A methionine on one of the target's helices, flanked by other methionines and an aromatic loop, marks the site that this two-helix, 67-residue minibinder faces. The target is a hemerythrin-like domain-containing protein from a Gammaproteobacteria bacterium. All structures and binding outcomes here are computed, and none has been measured.

Target: MSKYELPVLSASDMPRVAFESMNDTHFEELELINKLGASLLEGLQDKHFYDDISDKLSLWVEHTREHFANENQLMENCSFPALAVHSGEHQRVIEQLEKIQAQWLDQHQVEPLAEYVFNDWVAWFDQHVNTMDMMTAQYLSQVFPESET

Starting binder: MKEEALSEEEREELRELIKKRKRKVHKRFEKEYEEYKEEGDGEKIKDLIIRFELFQSFFKELRKINQ

Computed backbone of the complex, before any changes:
């Protein structure tokens, strides 16, 4: 039985929220994490994929930084009541990603990185979007009414 | 300058969403708790409680829309 299966996150499983720019950013996140997942599966069998893993991981971490910074800015712009809790969770996860990336670059251990990507991060992302993002997006859509875009 | 946050109708919509999402978080917590309890996985239970407390803090702050 395969321990890790692609896709890391299926488009059909991705929760949608009431603020469309957040959905666009979440879909970009899905694309990056699935490409990283593919490289990780190859790297379990073949060290020649380690540079590709490093490249894909860097792209994903940088996108996630930008993703969270943009959401934090939206929350700041409207004085979102739960900004501190939501942005604090973003900071915790960024620090977690930075640790995992540093460990990968130092040790080149594919299994710990794959476990984080396929299991830990996916579980967190699903719950975070379905709770904090869902309610944040509803608030944003009421404060910043988007025209029919 | 007068702060123009949400109308009363918008506040009521958010109250209902908070209530609905809070119920969903509680249902997920109960389901996961029973799962981990059956597995005997104390570390997963500890992590679940920490996550639940985080969501409770989020809901508490968001209810400040009533102020």
């Amino acid at each position: 039985m395969s321990k890790y299966e692609l896709p890391v996150l299926s488009a059909s499983d991705m929760p949608r929220v009431a603020f469309e720019s957040m959905n666009d950013t979440h879909f970009e996140e899905l694309e990056l994490i699935n490409k990283l997942g593919a490289s990780l599966l190859e790297g379990l069998q073949d060290k020649h994929f380690y540079d590709d893993i490093s490249d894909k991981l860097s792209l994903w971490v940088e996108h996630t930084r930008e993703h969270f910074a943009n959401e934090n800015q939206l929350m700041e712009n409207c004085s979102f009541p739960a900004l501190a809790v939501h942005s604090g969770e973003h900071q915790r996860v960024i620090e977690q990603l930075e640790k995992i990336q540093a460990q990968w670059l130092d040790q080149h251990q594919v299994e710990p990185l794959a476990e984080y990507v396929f299991n830990d991060w996916v579980a967190w992302f699903d719950q975070h979007v379905n709770t904090m993002d869902m309610m944040t997006a509803q608030y944003l859509s009421q404060v910043f009414p988007e025209s029919e875009t | 300058m007068k702060e123009e946050a949400l109308s009363e109708e918008e506040r009521e919509e958010l109250r209902e969403l908070i209530k609905k999402r809070k119920r969903k978080v509680h249902k997920r917590f109960e389901k996961e708790y029973e799962e981990y309890k059956e597995e005997g996985d104390g570390e997963k239970i500890k992590d679940l409680i920490i996550r639940f407390e985080l969501f409770q803090s989020f809901f508490k702050e968001l209810r400040k829309i009533n102020q």

Swaps are always in the binder, and each variant is compared with the working design, the best so far.

What is the predicted effect of L14R+R21H+F59L? L14 rests on target Q138 and Y139, R21 hydrogen-bonds to the target's N130 backbone and lies against M134 and M135, and F59 touches M135.

Binding is predicted to suffer badly. R14 keeps only Y139, H21 loses the hydrogen bond, and L59 still meets M135. Binder L6 and E10 also lose contact, suggesting a loosened first helix, though no single swap can be blamed.

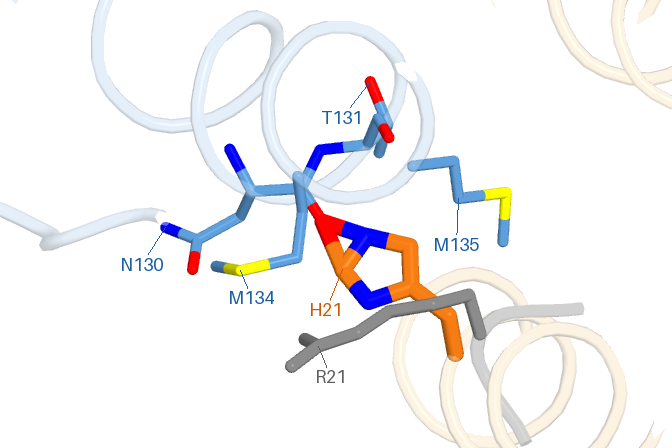
R21H near target N130, T131, M134 and M135, with the old side chain gray, the new one orange and target residues blue. Throughout, dashed lines are the polar contacts of just the one model drawn; the text goes by what most predictions agree on, which may be fewer bonds.

How would you summarise the consequence of L17R, where the first-helix leucine lies against target M135 and Q138?

Predicted binding is reduced. R17 retains Q138 but leaves M135, probably because a charged side chain makes a poor cover for methionine.

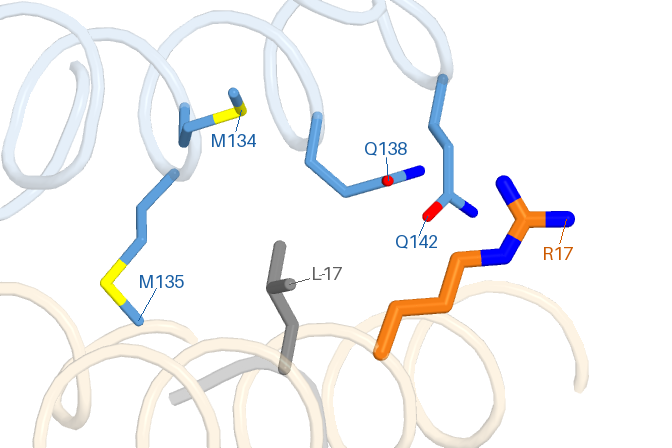
L17R beside target M134, M135, Q138 and Q142.

Does R28N+R51Y strengthen binding? R28, on the first helix, forms a salt bridge with target D126; R51, on the second, hydrogen-bonds to target Q127.

No, predicted binding is far weaker, and no reliable pose emerges. Removing both positive charges may cost this polar edge its anchoring.

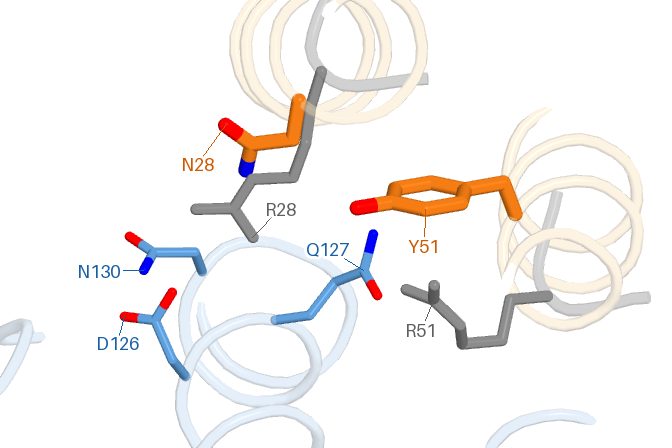
R28N+R51Y overlaid on the earlier pose, near target D126, Q127 and N130.

What does L54H do to the complex, given that this second-helix leucine touches target E89 and M132?

It weakens it in the model. H54 hydrogen-bonds to E89 and meets target R92, but abandons M132. The polar gain apparently cannot repay the lost hydrophobic contact.

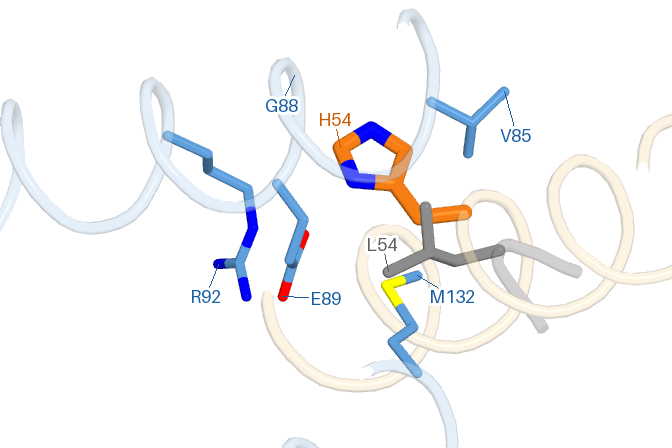
L54H among target V85, E89, R92 and M132.

How would you characterise F58I+E61R? On the second helix, F58 nestles among target F80, A82, V85, H86, M132 and M135, while E61 touches A82.

Predicted binding suffers greatly, and the binder cannot be placed with confidence. Isoleucine may underfill the pocket, though the charge reversal could also matter.

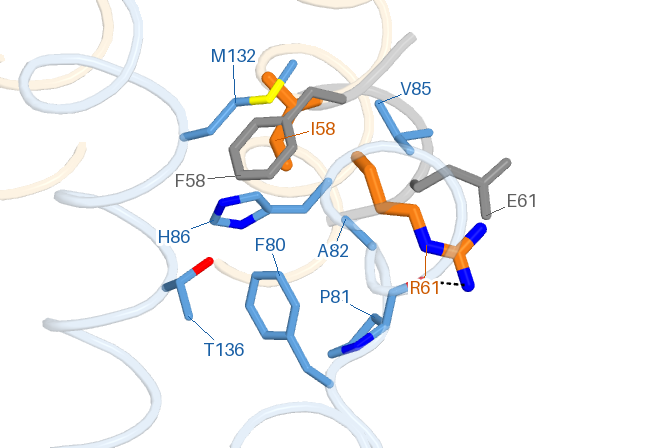
F58I+E61R near target F80, A82, V85, H86 and M132.

What follows from K2P+E35K? Neither K2, in the opening loop, nor E35, on the first helix, touches the target consistently.

Predicted binding is enhanced, and this becomes the working design. The new residues make no lasting contact either, so the interface does not explain the gain.

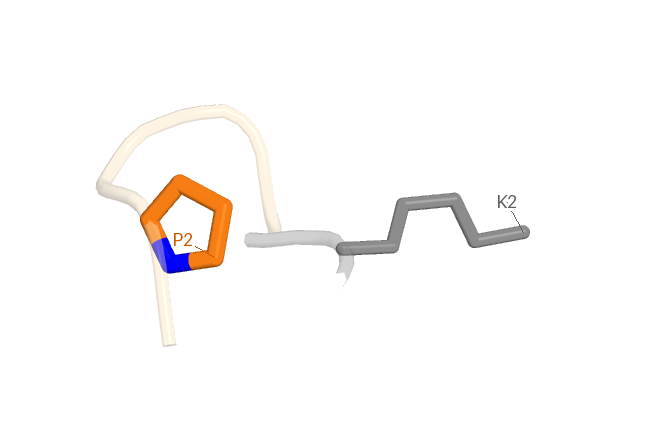
K2P, with the old binder overlaid on the new pose and no target residue near enough to draw.

Does I18V+R28Y+F58L strengthen binding? I18 touches target M135, R28 now leans on target Q127, and F58 occupies its pocket.

No, computed binding falls steeply. V18 and Y28 keep those partners, but L58 loses target F80 and H86, and binder L54 slips off target E89 and M132. An underfilled pocket is plausible, though unproven with these swaps combined.

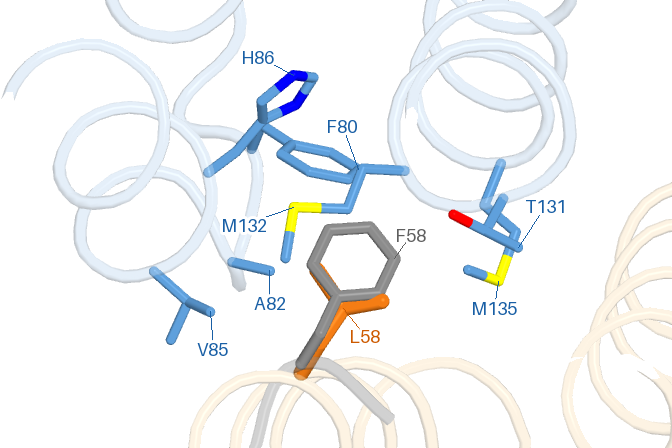
F58L among target F80, A82, V85, H86, M132 and M135.

What does L14Y+R21N+L62I do to the strength of the complex? L14 touches target Q138, R21 bonds to the target's N130 backbone and touches M135, and second-helix L62 meets target F80, A82 and M135.

Nothing notable is predicted, and the working design stays. Y14 adds Y139 and M135, hydrogen-bonding to the latter's backbone, while N21 loses N130 and I62 loses M135. Gains and losses may cancel.

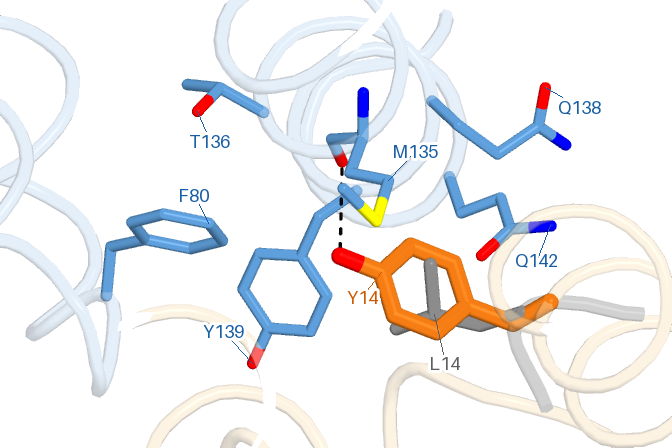
L14Y beside target M135, Q138, Y139 and Q142.

What is the effect of E13R+R28A, where first-helix E13 hydrogen-bonds to target Q142 and R28 rests on target Q127?

Predicted binding suffers heavily. R13 only grazes Q138 and Q142, and A28 has no regular partner. The helix seems to lose a polar hold at each end of the site.

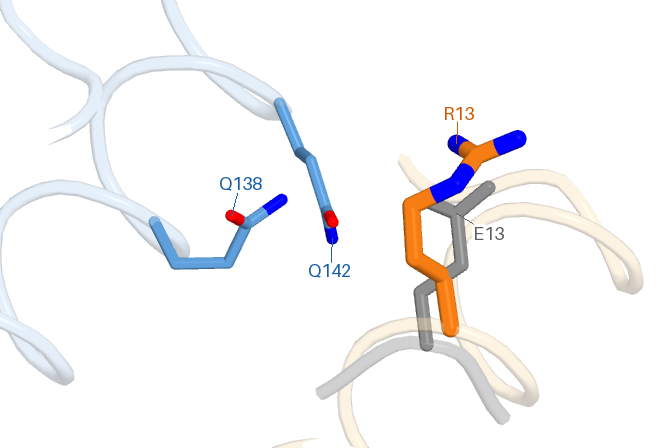
E13R near target Q138 and Q142.

How would you summarise F58M, which replaces only the ring seated between the target's F80 loop and neighbouring helices?

Modelled binding is reduced. M58 keeps target F80, A82, M132 and M135 but loses V85 and H86. A flexible chain probably fills this pocket less fully than a broad ring.

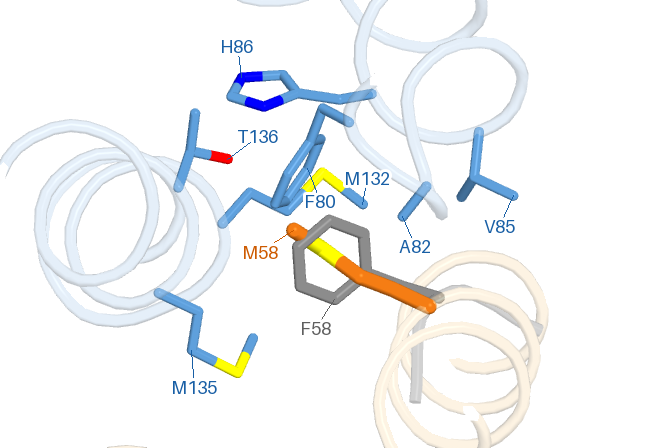
F58M among target F80, A82, V85, H86, M132 and M135.

Does L54E+I65A strengthen binding? L54 touches target V85, E89 and M132, and I65, late in the second helix, meets target P81 and Y139.

No, predicted binding gets weaker. E54 brings its negative charge close to E89, and A65 no longer reaches Y139. Repulsion and lost packing could both contribute.

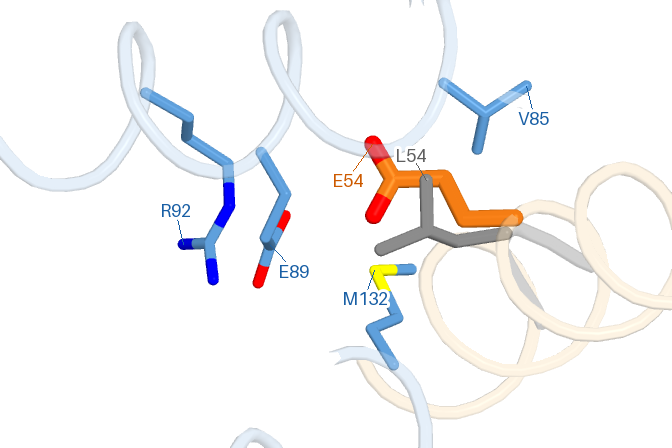
L54E near target V85, E89, R92 and M132.

What does L17V+F59Q do to the complex? L17 covers target M134, M135 and Q138, and F59 touches M135 from the other helix.

It weakens it sharply in the prediction, leaving no dependable pose. A shorter side chain and a polar one may together leave M135 poorly covered.

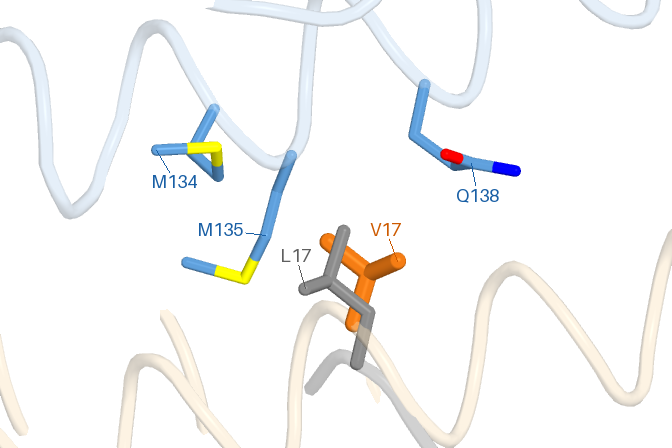
L17V overlaid on the earlier pose, beside target M134, M135 and Q138.

How would you characterise R21T, replacing the arginine that bonds to the target's N130 backbone and touches M135?

Predicted binding improves, and the swap is carried forward. T21 gives up the hydrogen bond but lies against target T131 and M135. Binder V25 also gains T131, and R28 bonds to the target's A123 backbone. Compact threonine may let the helix settle more snugly.

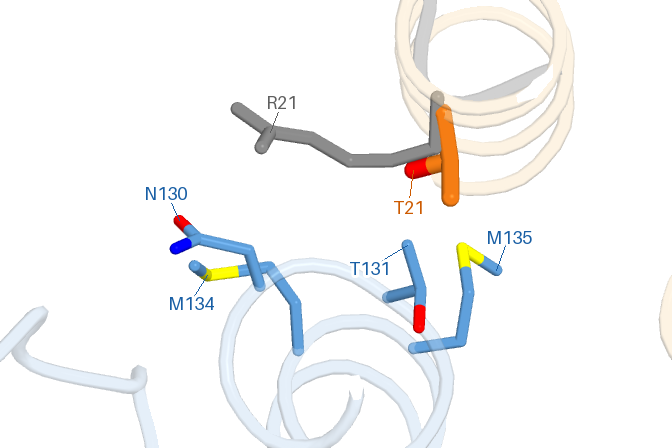
R21T near target N130, T131, M134 and M135.

What is the consequence of E10Q+K24R+E61S? E10 makes a backbone hydrogen bond with target Q142, K24 bonds to the target's N130 backbone, and E61 touches target A82.

Predicted binding is essentially unaltered, so the swaps are dropped. Each replacement keeps those contacts, suggesting some latitude at these positions.

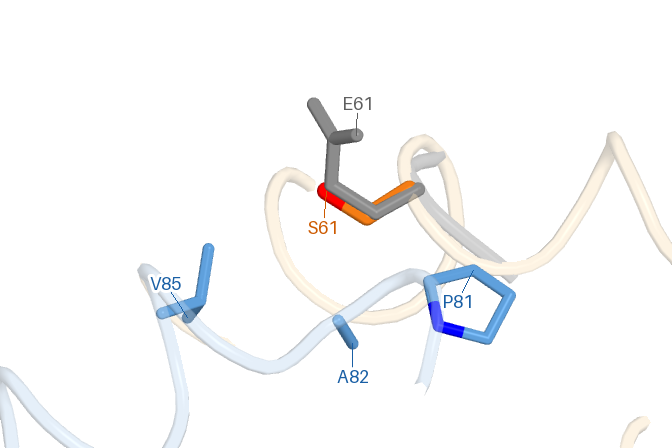
E61S beside target P81, A82 and V85.

Does R51L+F55Y+E61R strengthen binding? R51 now forms a salt bridge with target E89, despite nearby R92; F55 sits on target Q127, T131 and M132; and E61 touches A82.

No, predicted binding is much weaker, with no trustworthy pose. The lost charge pair, a buried hydroxyl or the charge reversal could each be responsible.

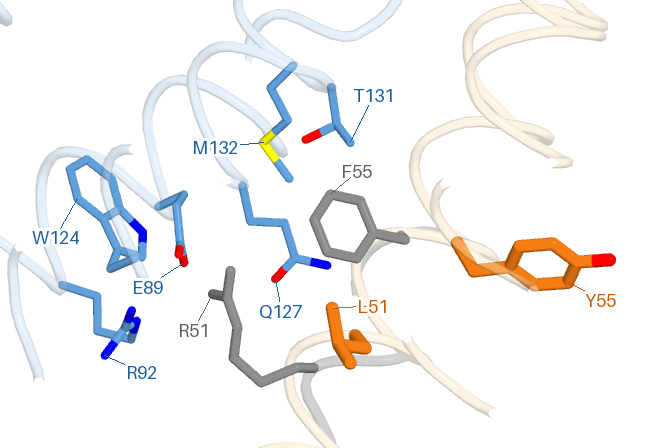
F55Y and R51L overlaid on the earlier pose, near target E89, R92, Q127, T131 and M132.

What does E3A+I18L+L62I do to the complex? Loop residue E3 brushes target Y139, I18 touches target M135, and L62 meets target F80, A82 and M135.

It strengthens it in the model, and all three swaps are kept. A3 settles against Y139 with a backbone hydrogen bond, L18 only skims M135, and I62 retains leucine's partners. The loop contact may explain the gain, but no variant isolates it.

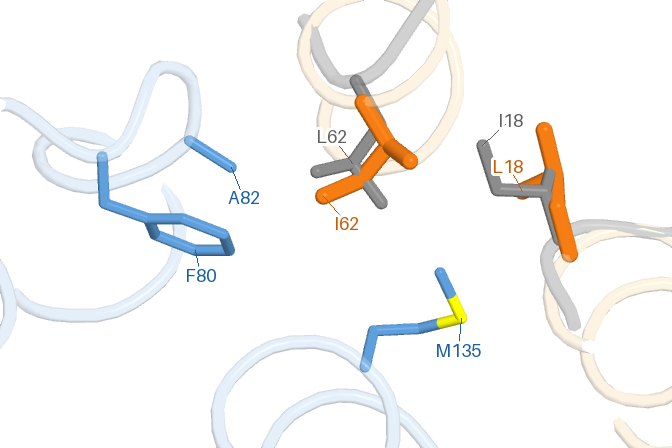
L62I and I18L near target F80, A82 and M135.

The best design overall carries K2P+E3A+I18L+R21T+E35K+L62I and is predicted to bind far better than the start, with a confidently modelled interface.

Final binder: MPAEALSEEEREELRELLKKTKRKVHKRFEKEYEKYKEEGDGEKIKDLIIRFELFQSFFKEIRKINQ

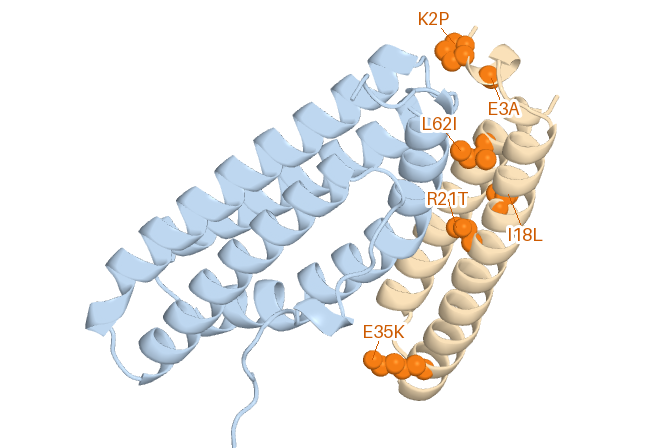
The final complex, with the target pale blue, the binder pale orange and side chains changed from the start as orange spheres.

The predictions favor a hydrophobic centre: binder F58 in the pocket beside target F80, L54 and F55 over target M132, and L17, a compact T21 and an aliphatic residue at 62 around target M135. At the rim they favor keeping binder E13 by target Q142, R28 by D126 and R51 by E89, with A3 and I65 against target Y139, although that evidence comes from combined swaps. They disfavor arginine at binder position 17, polar or acidic residues at 54, and trading the ring at 58 for a non-aromatic side chain.